The binder covers a mixed surface on a zinc ribbon domain-containing protein from Desulfobacterales: one face of a helix, hydrophobic side chains from several strands, and the neighbouring loops. It is a nanobody of 117 residues, numbered sequentially along the chain rather than by an antibody scheme. Every structure and outcome here is a computed prediction, and none comes from an experiment.

Target sequence: MEINFECKKCGSIFSSDVGIIKINEQTFRPDFEKPIICPECGIRTIDEVFLTELGQSQMTEATMDI

Starting nanobody: EVQLVESGGGLVQPGGSLRLSCAASGGIGERDALGWFRQAPGKEREFVAAIQIKRDSTAYADSVKGRFTISADNSKNTAYLQMNSLKPEDTAVYYCAKWIYVNLDDWGQGTLVTVSS

Computed backbone of the complex, before any changes:
């Protein structure tokens, strides 16, 4: 699944294939199968990016049956 | 802009109870989580408990399961954390937060909880 992010370090807006998305029922935050990869900075954790408005819509659609 | 107004906290003996409140002044979306993290001196901030108000879903850190209960009043966009059987290791500043999925940008001012004999 491709999700749109903004990198907190460099400000790049990018899409990354995060694989299968699960919502962690212990935190209500996502667990991604694949790492988030900023084209400029490399691997990012979920605390090192923002979801864009598109990213938020993509997350909702990807997780609507869980 | 969302503001989180916290209340509660204080000093309590081991085995005691406290109740924290967190009111969100902005809108709460269907999948928004409202909950608490805590930070003890010299330690990283850690998750405590959360609720998705619109979905009546709750989550707890393993360290507080069975002792803490999170609840909500949907009409007031307010979450409550009932903390029972408090231990000295629960001593921390408790921060209310609101998030959806990744973005964890909205934090309260912090509420000190001290558990000491």
């Amino acid at each position: 699944m491709e999700i749109n992010f903004e990198c907190k370090k460099c400000g790049s807006i990018f899409s990354s294939d995060v694989g299968i998305i699960k919502i962690n029922e212990q935190t209500f935050r996502p667990d991604f199968e694949k790492p988030i990869i900023c084209p400029e900075c490399g691997i990012r954790t979920i605390d090192e990016v923002f979801l864009t408005e598109l990213g938020q819509s993509q997350m909702t659609e990807a997780t609507m049956d869980i | 802009e969302v503001q989180l107004v916290e209340s509660g906290g204080g000093l309590v003996q081991p085995g005691g109870s406290l109740r924290l409140s967190c009111a969100a002044s902005g809108g709460i979306g269907e999948r928004d989580a409202l909950g608490w993290f805590r930070q003890a001196p010299g330690k990283e901030r850690e998750f405590v408990a959360a609720i998705q108000i619109k979905r009546d879903s709750t989550a707890y850190a393993d360290s507080v399961k069975g002792r803490f209960t999170i609840s909500a009043d949907n009409s007031k966009n307010t979450a409550y954390l009932q903390m029972n059987s408090l231990k000295p290791e629960d001593t921390a500043v408790y921060y209310c937060a609101k998030w959806i999925y990744v973005n964890l940008d909205d934090w309260g001012q912090g509420t000190l909880v001290t558990v000491s004999s």

At the outset, the binder's CDR3 lies across target Arg29, Leu51 and the helix. CDR2 gathers around target Phe28, and CDR1 reaches the target's C-terminal end. Each trial mutates the binder and is compared with the current lead, the best design up to that point.

The first trial changes Ala59 to Ser in CDR2, where the alanine rests against target Gln26 and Phe28. The result is a predicted gain, and this variant becomes the current lead. Serine keeps both contacts and hydrogen bonds to the backbone of Gln26. Elsewhere, the backbone of binder Tyr60 bonds to Gln26, binder Val102 reaches target Phe32, and binder Asp105 forms a salt bridge with target Lys8. The hydroxyl probably helps by fastening the target loop while adding very little bulk.

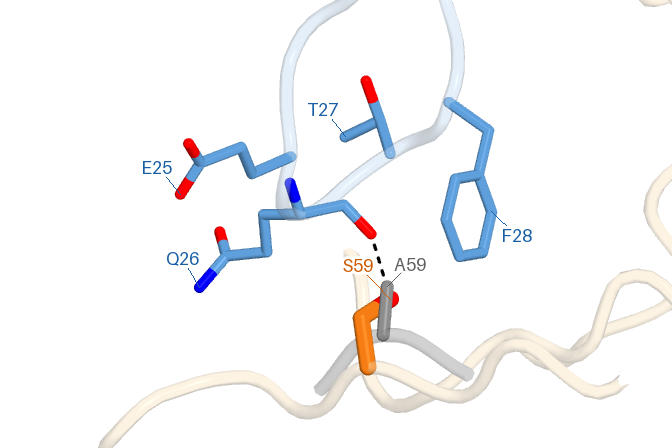
Ala59 to Ser beside target Glu25, Gln26, Thr27 and Phe28, with the old side chain in gray, the new one in orange and target residues in blue. Only one of the repeated predictions is pictured each time, with dashes for its possible hydrogen bonds; the discussion ignores those that don't recur across predictions.

Next comes Val102 to Ile in CDR3. The valine sits among target Pro30, Phe32, Ile46, Val49 and Leu51, and its backbone hydrogen bonds to Arg29. The predicted effect is strongly negative. Isoleucine keeps the backbone bond and picks up target Phe5 and Phe50, but loses Phe32. The pocket seems closely fitted to valine, so that even one extra carbon shifts the packing.

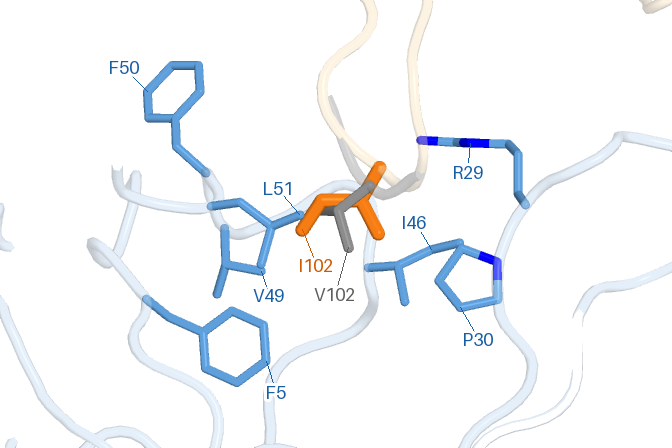
Val102 to Ile among target Phe5, Pro30, Ile46, Val49, Phe50 and Leu51.

One trial pairs Arg31 to Ala in CDR1 with Asn103 to Thr in CDR3. The arginine hydrogen bonds to target Thr63 and to the backbone of Thr63 and Met64, while the asparagine lies against target Phe50 and Leu51 and bonds to the Leu51 backbone. Together they bring a large predicted loss, and the binder can no longer be placed reliably. Both replacements may be too short to keep those bonds, but their effects cannot be separated here.

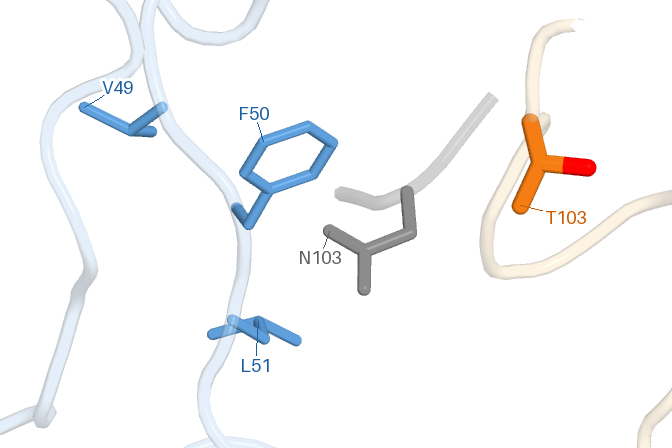
Asn103 to Thr, laid onto the earlier design's pose, with target Val49, Phe50 and Leu51.

Ala50 to Leu alters a CDR2 residue that touches target Phe28. A large predicted loss follows, with no dependable model of the complex. Leucine's forked side chain may be hard to fit so close to the aromatic ring.

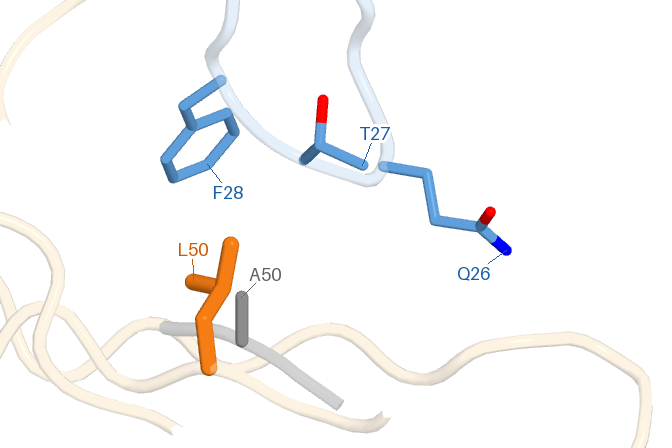
Ala50 to Leu next to target Gln26, Thr27 and Phe28.

In CDR3, Leu104 to Thr replaces a side chain that lies against target Arg29. The predicted effect is sharply negative, and the binder's position becomes uncertain. Much of an arginine side chain is hydrocarbon, and leucine plausibly covers it better than the shorter, more polar threonine can.

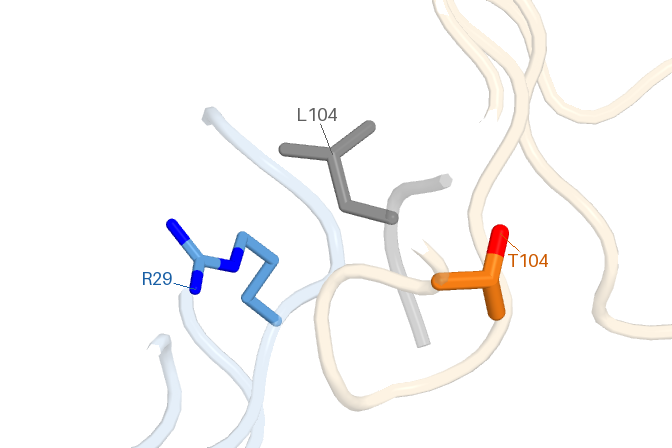
Leu104 to Thr beside target Arg29.

Arg31 to Ser tests the CDR1 arginine that bonds to target Thr63 and Met64, this time alone. The predicted loss is large, and no convincing arrangement of the two proteins emerges. Serine can donate a hydrogen bond but probably cannot reach the backbone at the end of the helix. The same lack of reach could account for the earlier variant with alanine here.

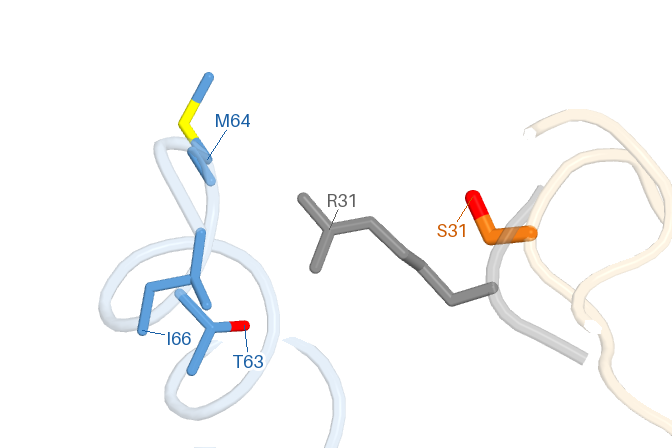
Arg31 to Ser, laid onto the earlier design's pose, with target Thr63, Met64 and Ile66.

With Ser59 to Leu, the mutation falls on the serine that bonds to the backbone of target Gln26 and touches Gln26 and Phe28. It produces a large predicted loss and leaves the docking unresolved. Leucine has no hydroxyl, and it likely crowds a space that accommodates both alanine and serine.

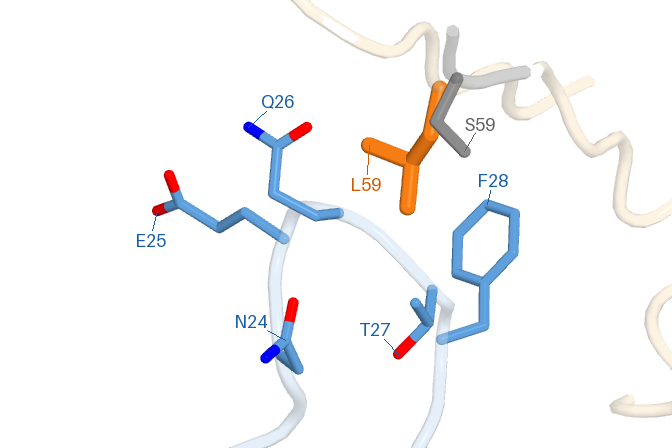
Ser59 to Leu along the target stretch from Asn24 to Phe28.

The next trial combines Ala33 to Gly in CDR1 with Arg55 to His in CDR2. The alanine contacts target Phe28, and the arginine hydrogen bonds to the backbone of target Ile66. The predicted effect is heavily negative, with no trustworthy placement of the binder. Glycine gives up a methyl group and may loosen its loop, while histidine has less reach than arginine. Either could be responsible.

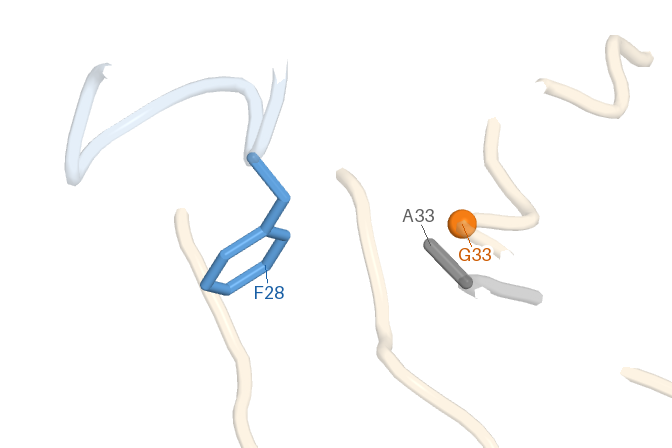
Ala33 to Gly near target Phe28.

Gln52 to Val changes another CDR2 neighbour of target Phe28. This gives a predicted loss, though a more moderate one. Valine still touches Phe28, but binder Ile100 loses contact with target Gln56. The shorter, branched side chain may let the loops settle differently, although the contacts do not show how.

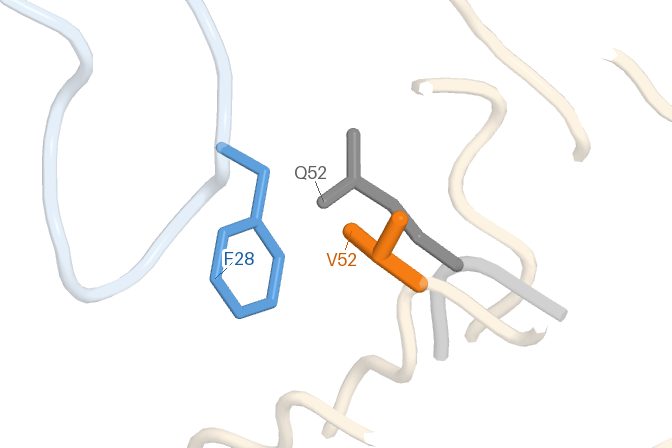
Gln52 to Val against target Phe28.

Val102 to Phe returns to the valine enclosed by target Pro30, Phe32, Ile46, Val49 and Leu51. The outcome is a large predicted loss, and the modelled complex is too uncertain to yield contacts. A ring is probably too big for a pocket that already disfavors isoleucine.

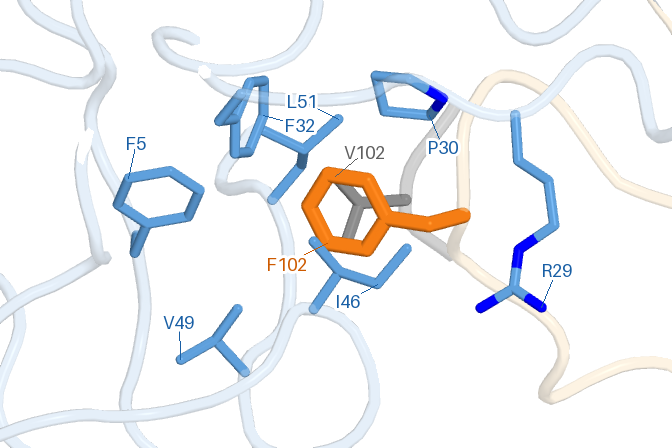
Val102 to Phe among target Phe5, Pro30, Phe32, Ile46, Val49 and Leu51.

Val102 to Tyr places a different aromatic residue in that same hydrophobic pocket. Again the predicted effect is strongly negative and the binder finds no reliable position. Tyrosine adds a hydroxyl that would be costly to bury, but excess size is the simplest explanation covering all three replacements.

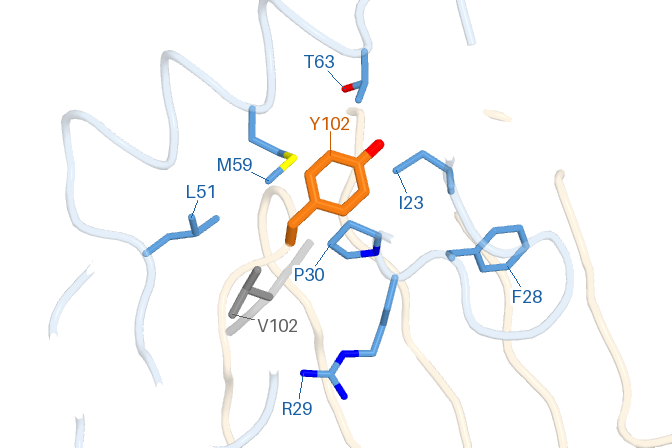
Val102 to Tyr, laid onto the earlier design's pose, with target Ile23, Phe28, Arg29, Pro30, Leu51, Met59 and Thr63.

Two CDR3 mutations come together in Ile100 to Val and Asp105 to Met. The isoleucine touches target Gln56, and the aspartate pairs with target Lys8 while resting on Phe50. The pair gives a large predicted loss, with no clear binding arrangement. Methionine cannot form the salt bridge and valine offers less surface to the helix, so both are plausible causes.

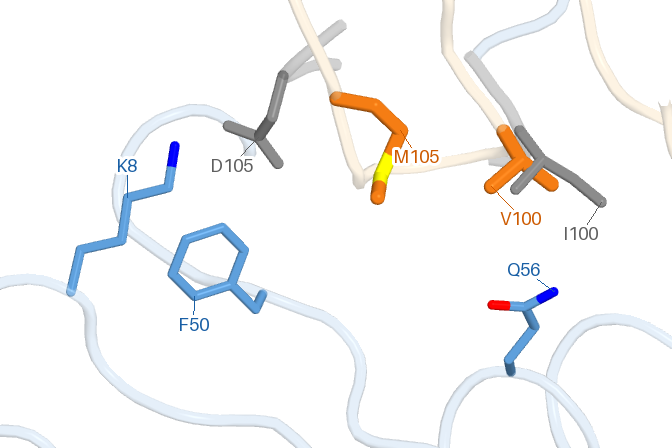
Asp105 to Met and Ile100 to Val, with target Lys8, Phe50 and Gln56.

Tyr101 to Phe is then tried with Asp105 to Tyr. Binder Tyr101 contacts target Pro30, Leu51, Gln56, Met59 and Thr60, hydrogen bonds to Thr60, and bonds through its backbone to Arg29. Asp105 is the partner of target Lys8. The predicted effect is very negative, and the complex is poorly defined. The variant removes both a hydroxyl facing the helix and a charge facing the lysine, and either may matter.

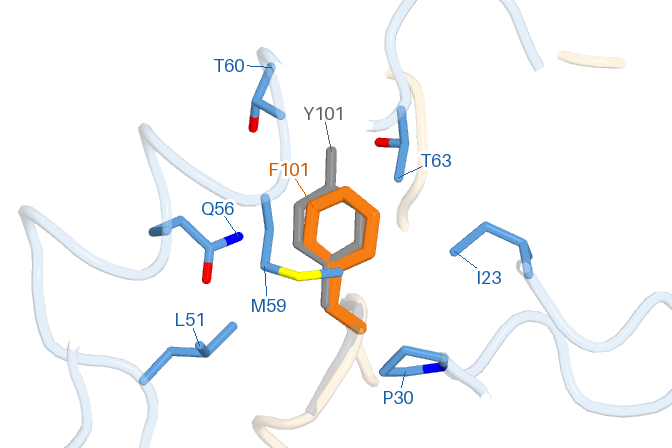
Tyr101 to Phe among target Ile23, Pro30, Leu51, Gln56, Met59, Thr60 and Thr63.

In CDR2, Ser57 to Arg accompanies Thr58 to Ile. The serine lies against target Phe28, which the threonine only grazes. This is a predicted gain, and both mutations enter the current lead. Arg57 keeps the Phe28 contact and hydrogen bonds to the backbone of target Ile66, while Ile58 stays peripheral and binder Ser59 slips off Phe28. The arginine's reach is an appealing explanation, but neither mutation is tested alone.

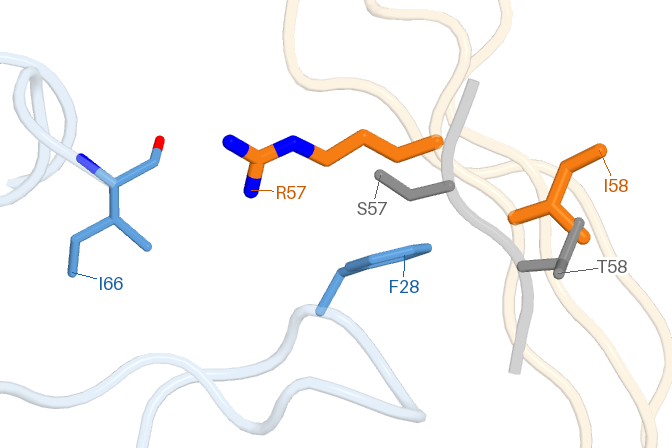
Ser57 to Arg and Thr58 to Ile, with target Phe28 and Ile66.

Ile58 to Phe follows, at the position that just brushes target Phe28. The predicted effect is essentially neutral, so the current lead keeps Ile58. Phenylalanine makes equally little contact, suggesting that extra bulk here adds little to the interface.

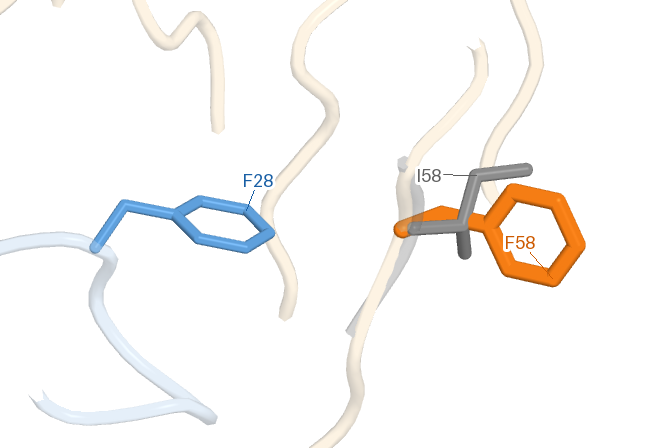
Ile58 to Phe near target Phe28.

Tyr101 to Phe is next combined with Asp105 to Asn. In the current lead, the tyrosine touches target Leu51, Met59 and Thr60 and bonds to Thr60 and Arg29, while the aspartate contacts Lys8 and Phe50. A large predicted loss results, without a credible docked structure. Both replacements preserve shape closely, which suggests that the hydroxyl, the negative charge or both are important. The trial cannot say which.

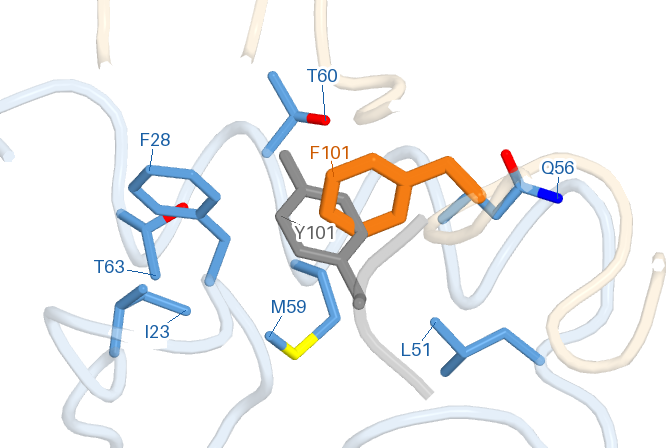
Tyr101 to Phe, laid onto the earlier design's pose, with target Ile23, Phe28, Leu51, Gln56, Met59, Thr60 and Thr63.

Another trial joins Asp32 to Glu in CDR1 with Ser59 to Ala. The aspartate has no consistent target contact, whereas the serine touches target Gln26 and bonds to its backbone. The predicted effect is strongly negative. Glu32 likewise makes no lasting contact, and binder Ala59 and Ala33 lie against target Phe28, but the bonds from Ser59 and the Tyr60 backbone to Gln26 are gone. This agrees with the first trial on the value of serine, though Glu32 may also contribute by disturbing CDR1.

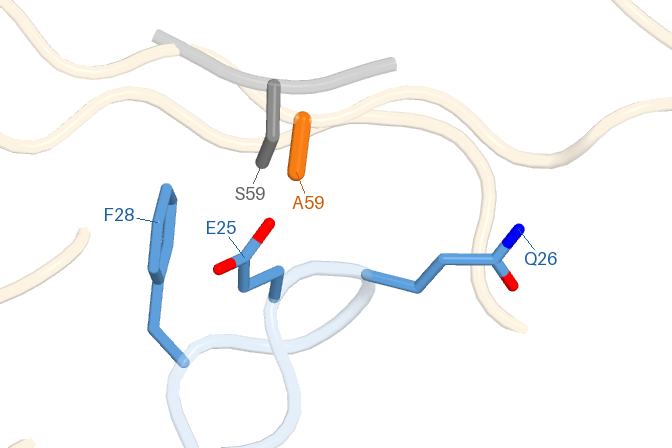
Ser59 to Ala beside target Glu25, Gln26 and Phe28.

Ala50 to Met comes with Ile100 to Leu, changing residues that contact target Phe28 and Gln56 respectively. The combination yields a predicted gain and becomes the current lead. Met50 only skims target Gln26, Thr27 and Phe28, and Leu100 stays on Gln56. Binder Arg31 and Tyr101 now touch Phe28, while Arg57 leaves it. Flexible, unbranched methionine may fit at position 50 where leucine does not, although the surrounding sequence also differs from that trial. The contacts do not reveal which mutation supplies the gain.

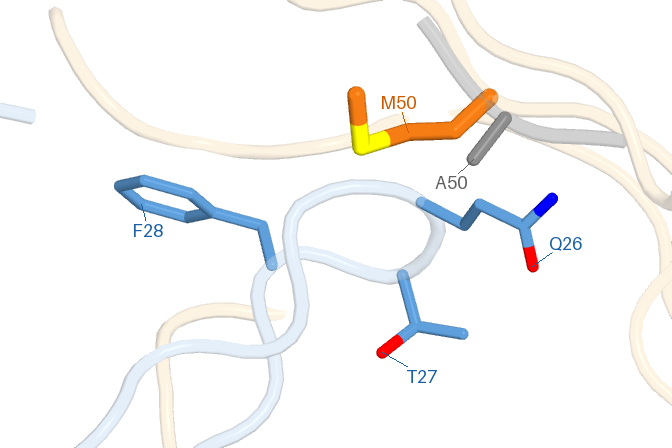
Ala50 to Met next to target Gln26, Thr27 and Phe28.

Leu100 to Phe acts alone on the CDR3 residue resting against target Gln56. The predicted effect is positive, and the mutation is kept. Phenylalanine contacts target Leu51 as well as Gln56. Binder Tyr101 leaves Leu51, reaches target Ile23 and hydrogen bonds to Thr63. Binder Arg31 gives up Phe28 and its bond to the Thr63 side chain, and Arg57 returns to Phe28. The broad ring probably fills the space between strand and helix more fully, allowing its neighbour to shift.

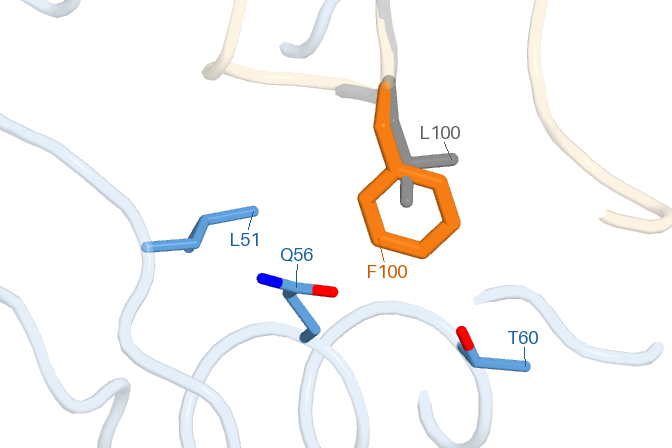
Leu100 to Phe with target Leu51, Gln56 and Thr60.

This variant is the best design overall, with a large predicted gain over the start and a confidently modelled interface. It carries Ala50 to Met, Ser57 to Arg, Thr58 to Ile, Ala59 to Ser and Ile100 to Phe. In its model, Arg57 bonds to the backbone of target Glu25 rather than Ile66, and framework Asp62 also bonds to target Gln26.

Final nanobody: EVQLVESGGGLVQPGGSLRLSCAASGGIGERDALGWFRQAPGKEREFVAMIQIKRDRISYADSVKGRFTISADNSKNTAYLQMNSLKPEDTAVYYCAKWFYVNLDDWGQGTLVTVSS

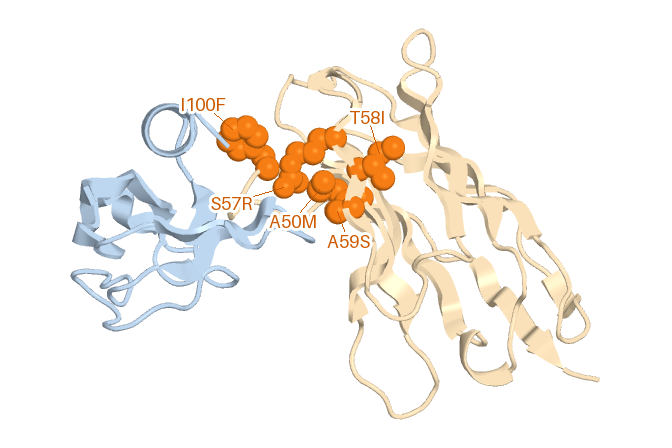
The whole final complex, with the target in pale blue, the binder in pale orange and the side chains that differ from the start as orange spheres.

Against this target, the predictions favor a CDR3 matched closely in size to the hydrophobic surface around target Leu51. Binder position 102 calls for valine, position 100 benefits from an aromatic ring across target Leu51 and Gln56, and position 104 prefers leucine to threonine over target Arg29. Tyr101 against the helix, Asn103 at the Leu51 backbone and Asp105 opposite Lys8 are worth retaining, although each is changed only in combination.

Around that core, the predictions favor hydrogen bonds to exposed target backbone: a long arginine at binder position 31 for Thr63 and Met64, and a small serine at 59 for Gln26. Arg55 and Arg57 make similar bonds, with less direct evidence of their value. Beside target Phe28, glutamine is preferred to valine at 52, while 58 accepts either isoleucine or phenylalanine. The changes to avoid, on these predictions, are enlarging Val102, shortening Arg31, putting leucine at 50 or 59, and removing the Tyr101 hydroxyl and the Asp105 charge together.